# Fitting an antibody Fv to a DUF302 domain-containing protein

This site on a DUF302 domain-containing protein poses a problem of mixed chemistry. Hydrophobic side chains share its strands with charged ones, and a largely polar helix and an acidic loop lie alongside. A binder has to cover nonpolar surface while compensating the polar groups it shields from water.

Target sequence: MPDEKLKKLCDNATAAHARIQQEFITINPIVGVSQHMRQNGVPADAMTIECFGSDKRIILVLHDQAPDLISYQLTYKDKDPEKAFMRIPFSEMTADKLYELIKEYFA

Starting Fv: VH: EVHLLESGGNLVQPGGSLRLSCAASGFTLLTYYESWVRQAPGKGLEWVSGVYTIVGVADYADAVKGRFTITRDNSKNTLYLQMNSLRAEDTAIYYCAKVYGSVDGTPQRSWGQGTLVTVSS VL: DIQMTQSPSSLSASVGDRVTITCQASQDISSLLAWYQQKPGKAPELRIYDASKLHTGVPSRFSGSGSGTDFTFTISSLQPEDIATYYCQQYRSTLWTFGPGTKVDIK

Co-folded model of the target and the binder:
Amino acid sequence: MPDEKLKKLCDNATAAHARIQQEFITINPIVGVSQHMRQNGVPADAMTIECFGSDKRIILVLHDQAPDLISYQLTYKDKDPEKAFMRIPFSEMTADKLYELIKEYFA
Amino acid sequence: EVHLLESGGNLVQPGGSLRLSCAASGFTLLTYYESWVRQAPGKGLEWVSGVYTIVGVADYADAVKGRFTITRDNSKNTLYLQMNSLRAEDTAIYYCAKVYGSVDGTPQRSWGQGTLVTVSS
Amino acid sequence: DIQMTQSPSSLSASVGDRVTITCQASQDISSLLAWYQQKPGKAPELRIYDASKLHTGVPSRFSGSGSGTDFTFTISSLQPEDIATYYCQQYRSTLWTFGPGTKVDIK
Repeated sequence: MPDEKLKKLCDNATAAHARIQQEFITINPIVGVSQHMRQNGVPADAMTIECFGSDKRIILVLHDQAPDLISYQLTYKDKDPEKAFMRIPFSEMTADKLYELIKEYFA
Repeated sequence: EVHLLESGGNLVQPGGSLRLSCAASGFTLLTYYESWVRQAPGKGLEWVSGVYTIVGVADYADAVKGRFTITRDNSKNTLYLQMNSLRAEDTAIYYCAKVYGSVDGTPQRSWGQGTLVTVSS
Repeated sequence: DIQMTQSPSSLSASVGDRVTITCQASQDISSLLAWYQQKPGKAPELRIYDASKLHTGVPSRFSGSGSGTDFTFTISSLQPEDIATYYCQQYRSTLWTFGPGTKVDIK
């Protein structure tokens, strides 16, 4: 269940990445996956989206205790400061939605 | 570093209510989980309640379900425990604990100093 | 719930002695186990996490080992300041459970 949602999120990120690369020279997203929270007893996995040459990053969290939601933050590399998450239905975090988030935050 | 400070412990009669607070200060990284753990006099540690901070989902030990409510005020970086219908067996020192860090780093853990709740006639 | 047991319930040893405390979990918790030291009137202090990793600033005389269901905490050379009660804690689940504690005294 968590692995399948993480895989779907990765597939959506891959599609968004491809579209960004076709449309923009200056936005070159780097997608990372972290299971460090899970490996340390927190039932969640994370995806990070960063761009070369920017201090910005997007973090997205898939949490077992809210399986129908995805939580995300527009934040900065290596700082993950405490602040509120946006929470939306997982089904709404599509490749199109990720494309828009990447385009708007990293532009 | 993160410093946690509990407050609100007091002497109350059975059936009474209290609200405990846990204020976090210092530079704080993303919080994954916050919890209340209690220790009755001369006894061991017992988990009471926790909140998965990223998603805002709370969970409770069976002994306190329906009587205690854990909440968080993000603007004050403060965790609360509302305790209703208190019983003598709720007498304990209540500690808050926080699990935090970057999503791609090793989580860190901090505990407060505790606040004493005494439920007695 | 995951039940935790500890042995022994108390011990007395001389300064310089090797002290060993064991902890068992009722089900597999991988390496997601912590050891806390608690002195009278004080909050618990983390000493070991991930079964064997020393928390920052913890003296090297403290160590931990184990995986699965059986875990060991060792003080290689007991010092007077190590008088305390020691608790194991599983965090495989966020329904944290603690061992009943082991009181360590100096003879």

All structures and binding effects here are computed, not measured, and may be mistaken. Binder residues carry H: (heavy chain) or L: (light chain), and target residues have no prefix. Numbering is sequential along each chain, not an antibody scheme. Each mutant is built on and compared with the reference, the best design so far.

## 1. H:T28I + H:D104G

For this binder, H:T28I + H:D104G is predicted to hinder binding severely. In the reference, H:Thr28 of CDR-H1 only grazes Pro81 and Glu82, while H:Asp104 of CDR-H3 forms a salt bridge with Arg57, close to the like charges of Glu50 and Asp80. The mutant cannot be placed reliably on the target. Losing the salt bridge is a plausible cause, but the two mutations cannot be separated. Neither is kept.

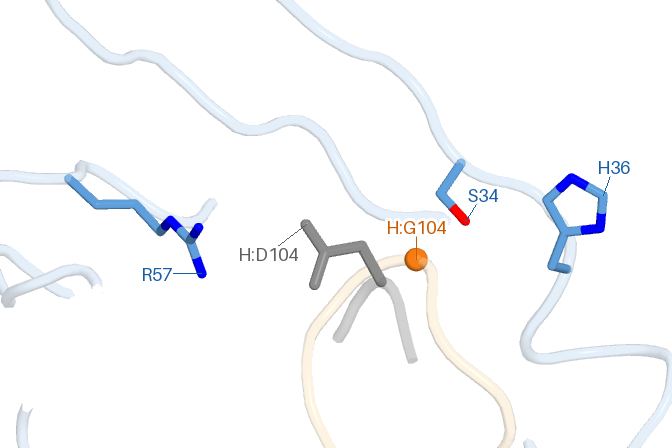
H:D104G beside Ser34, His36 and Arg57, with the old side chain gray, the new residue orange and target residues blue. These views use one predicted model apiece and draw its polar contacts as dashes; a bond that most other predictions lack is treated as absent in the text.

## 2. H:D104Q + H:G105L

With H:D104Q + H:G105L, predicted affinity for the target worsens greatly. Glutamine removes the charge that pairs with Arg57, and leucine adds bulk where H:Gly105 brushes His36. Either could disrupt CDR-H3, especially if the loop needs glycine's backbone freedom, but no dependable binding geometry emerges to show which. The reference stands.

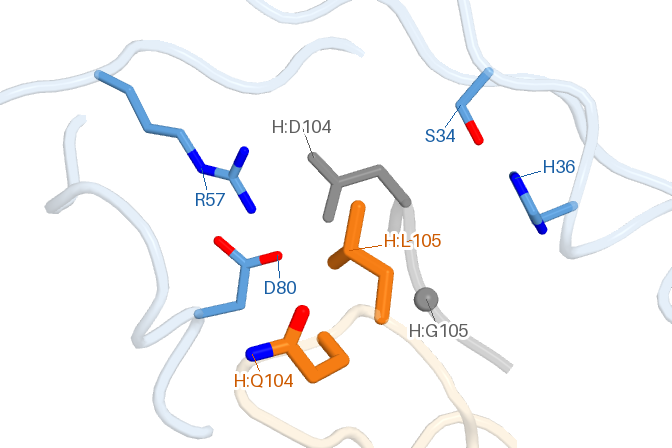
H:D104Q + H:G105L laid onto the earlier design's pose, with Ser34, His36, Arg57 and Asp80.

## 3. H:Y52T + L:Y91T

Consider H:Y52T + L:Y91T, which is expected to worsen binding. H:Tyr52 of CDR-H2 lies against Pro43, His63 and Gln65, whereas threonine reaches only His63, to which it hydrogen-bonds. In CDR-L3, L:Thr91 contacts Gly41 instead of Asn40. The surface covered by the rings probably outweighs the new hydrogen bond and the gains elsewhere. Both tyrosines stay.

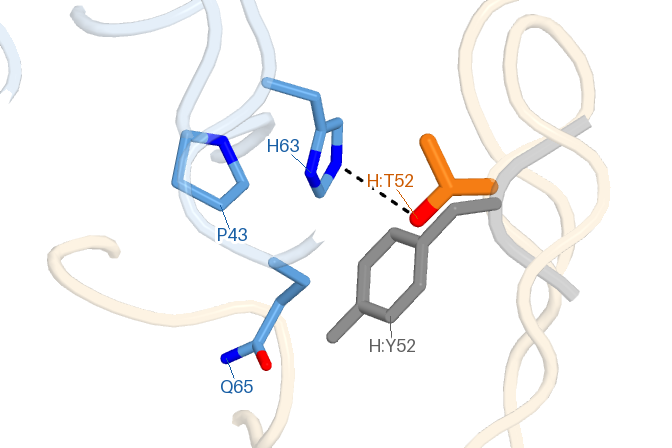
H:Y52T with Pro43, His63 and Gln65.

## 4. H:Y52W + H:V103I

The computed outcome of H:Y52W + H:V103I is a more stable complex. H:Trp52 keeps the tyrosine's partners and also reaches Val42. In CDR-H3, H:Ile103 stays against Met37, Ala46 and Ile59 and now leans on Asp80, retaining the backbone hydrogen bond to Asp80 but not the one to Ser34. Both mutations enlarge a side chain without changing its character, which likely fills nonpolar space better. The pair enters the reference.

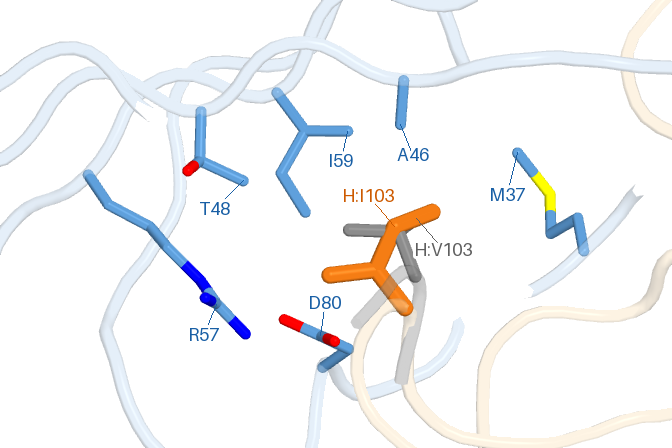
H:V103I among Met37, Ala46, Ile59 and Asp80.

## 5. H:G56F + L:Y49L

For this binder, H:G56F + L:Y49L is modelled as roughly binding-neutral. H:Phe56 of CDR-H2 rests against Arg87, which glycine hardly reaches, while framework L:Leu49 loses the tyrosine's faint contact with Asn40. The effects may be small or may cancel. Neither mutation is carried forward.

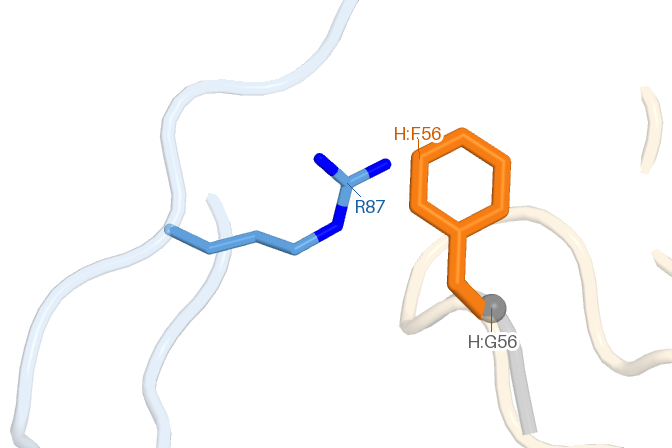
H:G56F next to Arg87.

## 6. H:V55N

With H:V55N, predicted affinity falls sharply. H:Val55 of CDR-H2 sits against His63 and Ala66, and the mutant has no trustworthy placement. Asparagine is similar in size but polar, so the likely cost is burying an amide without suitable partners, though a change in loop shape is also possible. Valine stays.

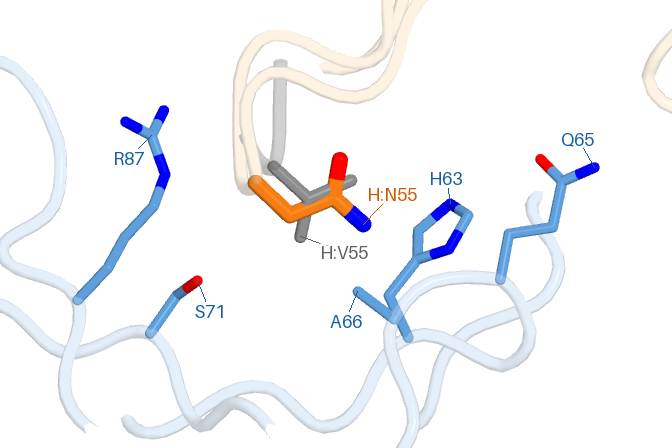
H:V55N with His63, Gln65, Ala66, Ser71 and Arg87.

## 7. H:T28N + H:L30W

Consider H:T28N + H:L30W, which is expected to weaken binding greatly. In the reference, CDR-H1 pairs backbone to backbone with the acidic loop, H:Thr28 with Glu82 and H:Leu30 with Asp80. The leucine also nestles against Asp80 and Phe85. In the mutant, the pairing disappears: H:Asn28 merely skims Pro81, and H:Trp30 meets Ile59, Gln73 and Phe85. H:Thr31 also loses its hydrogen bond to Glu82. The bulky ring may pull the loop out of register, although asparagine could contribute. Both mutations are dropped.

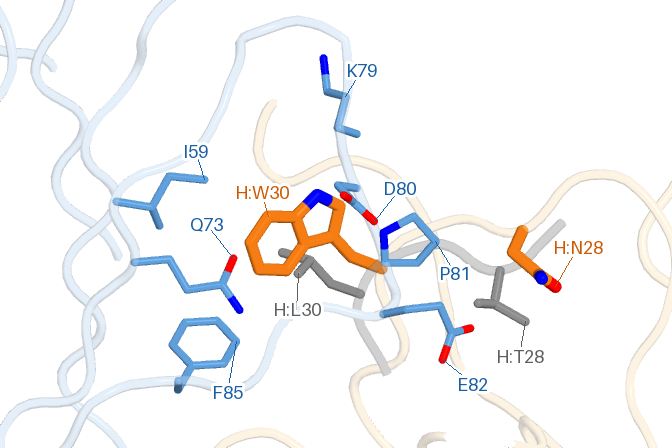
H:T28N + H:L30W with Ile59, Gln73, Asp80, Pro81, Glu82 and Phe85.

## 8. H:T53V + H:T106P

The predicted outcome of H:T53V + H:T106P is a stabilized complex. H:Val53 of CDR-H2 keeps the backbone hydrogen bond to Arg87, and H:Pro106 of CDR-H3, like the threonine, scarcely meets the target. The gains lie nearby: H:Pro107 contacts Met37 and makes a backbone hydrogen bond to Asn40, and H:Arg109 also hydrogen-bonds to Asn40. Some contacts with Asp80 and Glu82 are lost. Proline may stiffen CDR-H3 in a shape that suits the helix end, but valine's share is unknown. Both join the reference.

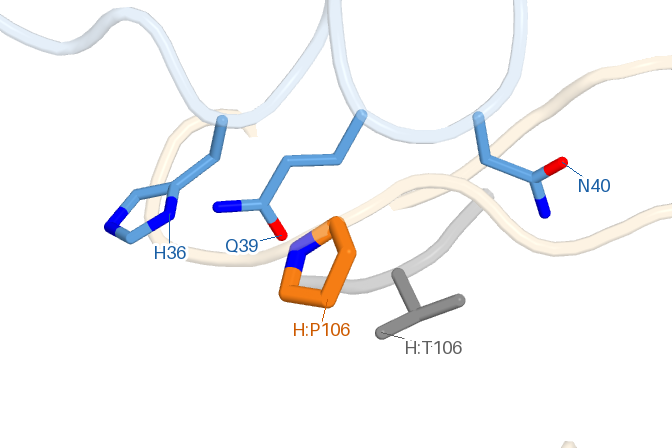
H:T106P with His36, Gln39 and Asn40.

## 9. H:Y32F + H:P107L

For this binder, H:Y32F + H:P107L makes little difference to predicted binding. H:Phe32 of CDR-H1 covers Met37 and Val42 as tyrosine does, suggesting that the hydroxyl is dispensable. H:Leu107 still touches Asn40 but gives up Met37, Val42 and the backbone hydrogen bond, and H:Arg109 loses its hold on Asn40. Renewed contacts with Asp80 and Glu82 may compensate. The reference is unchanged.

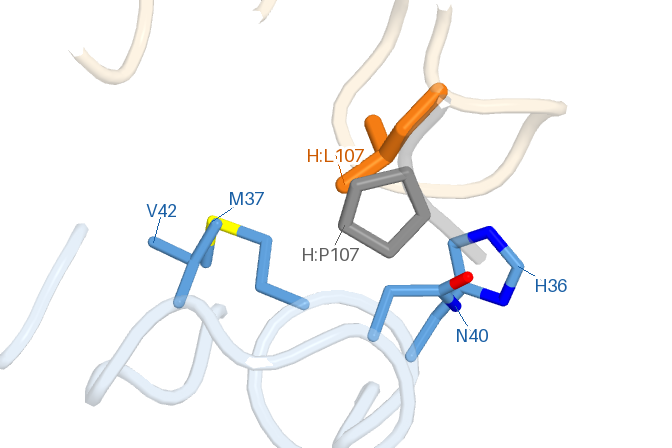
H:P107L with His36, Met37, Asn40 and Val42.

## 10. H:I103T + H:R109W

With H:I103T + H:R109W, computed affinity is far lower. The smaller, polar H:Thr103 no longer fills the patch formed by Met37, Ala46 and Ile59. H:Trp109 makes no lasting target contact where arginine engages Asn40, and H:Pro107 loses its Met37 contact and its hydrogen bond to Asn40. CDR-H3 appears to loosen at both mutated positions, so neither alone can be blamed. The pair is discarded.

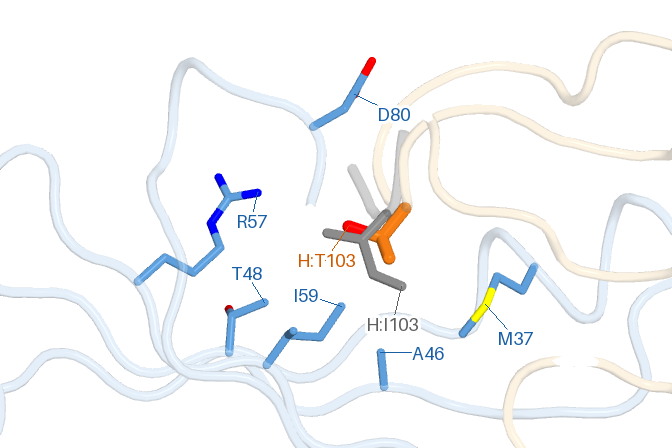
H:I103T among Met37, Ala46, Arg57 and Ile59.

## 11. H:P107F

Consider H:P107F, which is expected to leave binding about the same. Phenylalanine covers Met37, Asn40 and Val42, as proline does, and adds His36, but the backbone hydrogen bond to Asn40 is lost. H:Arg109 shifts its own hydrogen bond to the Asn40 backbone. Together with the leucine result, this suggests that the position tolerates various nonpolar side chains. Proline stays.

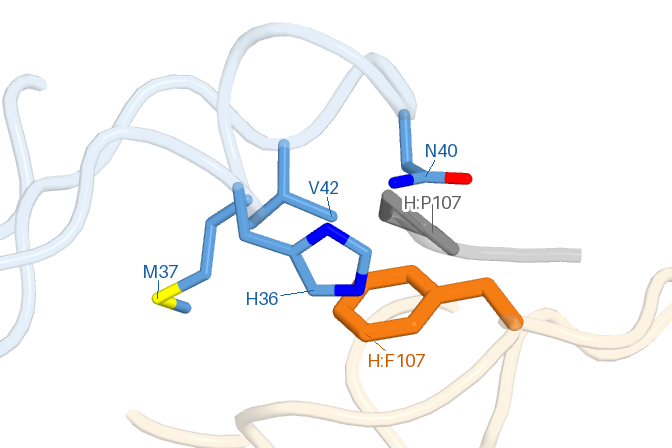
H:P107F with His36, Met37, Asn40 and Val42.

## 12. H:L29Q

The modelled outcome of H:L29Q is a more stable complex. Direct contacts do not explain it, since this CDR-H1 residue only grazes the acidic loop in either form. Elsewhere, H:Thr31 regains its hydrogen bond to Glu82, and framework H:Arg72 regains its salt bridge to the same residue. Glutamine may help CDR-H1 settle into a better position. The mutant becomes the reference.

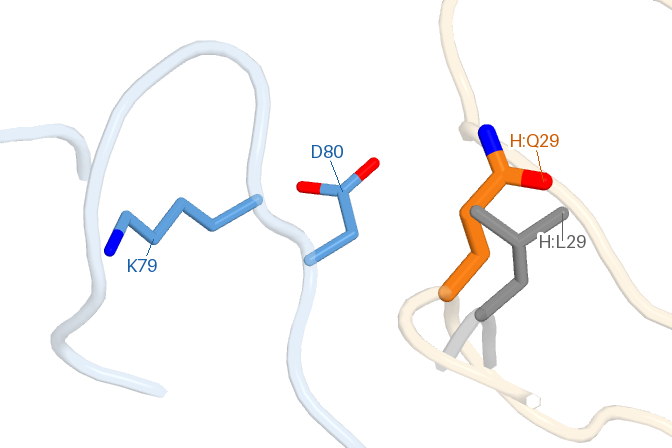
H:L29Q near Lys79 and Asp80.

## 13. H:I54F

For this binder, H:I54F is predicted to hinder binding strongly. H:Phe54 of CDR-H2 retains isoleucine's contacts with Val61, Phe85 and Arg87, and adds Met37 and a backbone hydrogen bond to Ser71. However, H:Trp52 loses Gly41 and Gln65, and H:Ile103 loses a backbone hydrogen bond to Ser34 that is present in the reference. The ring may be too large to fit without displacing its neighbours, so added contacts at one residue can mislead. Isoleucine stays.

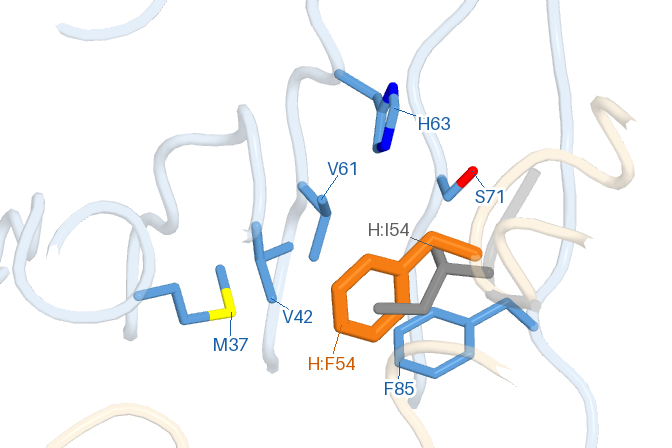
H:I54F among Met37, Val42, Val61, His63, Ser71 and Phe85.

## 14. H:D104N + L:T94S

With H:D104N + L:T94S, predicted affinity worsens. H:Asn104 avoids the repulsion from Glu50 and hydrogen-bonds to Ser34, but forfeits the Arg57 salt bridge. In CDR-L3, L:Ser94 loses threonine's contact with Gln65. Mutants with glycine, glutamine or asparagine in place of H:Asp104 all fare poorly, suggesting that the salt bridge outweighs the repulsion, although each carries a second mutation. The reference stands.

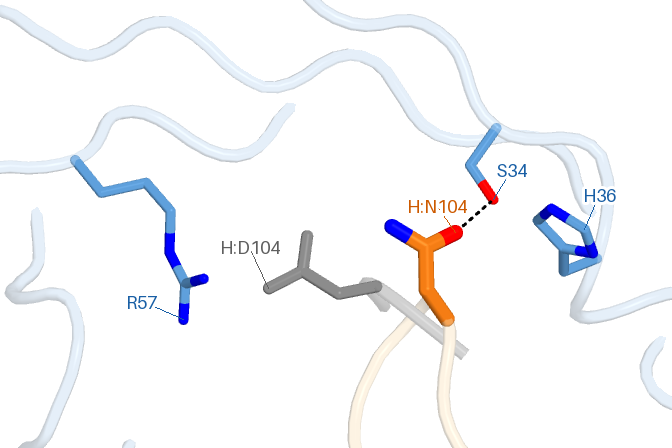
H:D104N with Ser34, His36 and Arg57.

## 15. H:R109P

Consider H:R109P, which is expected to worsen binding greatly. H:Arg109 lies along Asn40 and hydrogen-bonds to it, whereas proline makes no persistent target contact. H:Pro107 also loses Met37 and its hydrogen bond to Asn40. Similar losses are tolerated in mutant 9, so proline's backbone restriction probably adds a cost by distorting the base of CDR-H3. Arginine stays.

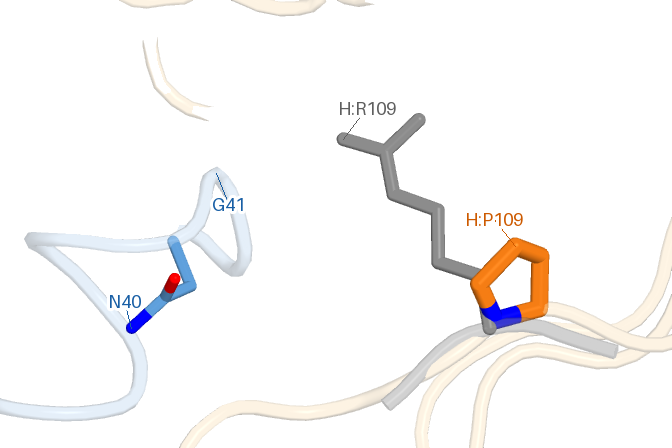
H:R109P with Asn40 and Gly41.

## The resulting design

The best design is mutant 12, which carries H:L29Q + H:Y52W + H:T53V + H:V103I + H:T106P and an unchanged light chain. It is predicted to bind far better than the starting Fv, and its interface is modelled with confidence.

Final Fv: VH: EVHLLESGGNLVQPGGSLRLSCAASGFTQLTYYESWVRQAPGKGLEWVSGVWVIVGVADYADAVKGRFTITRDNSKNTLYLQMNSLRAEDTAIYYCAKVYGSIDGPPQRSWGQGTLVTVSS VL: DIQMTQSPSSLSASVGDRVTITCQASQDISSLLAWYQQKPGKAPELRIYDASKLHTGVPSRFSGSGSGTDFTFTISSLQPEDIATYYCQQYRSTLWTFGPGTKVDIK

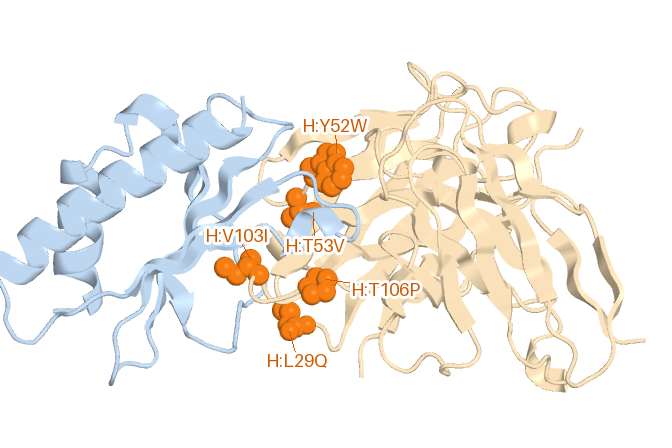
The whole final complex, with the target pale blue, the binder pale orange and side chains that differ from the start as orange spheres.

## What this target wants from a binder

The predictions favor closely sized hydrophobic side chains over the target's strands: H:Ile54 on Val61 and Phe85, H:Val55 on His63 and the nearby Ala66, and H:Ile103 on Ala46 and Ile59. A large aromatic, H:Trp52, suits the broader surface spanning Val42, Pro43, His63 and Gln65.

Around this core, they favor an acid, H:Asp104, facing Arg57, with H:Leu30 paired to the Asp80 backbone and H:Thr31 and H:Arg72 engaging Glu82. H:Pro106, H:Pro107, H:Arg109 and L:Tyr91 cover the helix end and Asn40. Residues with little direct contact, such as H:Gln29, can also help, perhaps through loop shape.

The clearest things to avoid are an aromatic ring in place of H:Ile54, a polar amide in place of H:Val55 and proline in place of H:Arg109. Paired mutations also argue, less directly, against enlarging H:Leu30, putting a small residue in place of H:Trp52, making H:Ile103 polar or neutralizing H:Asp104.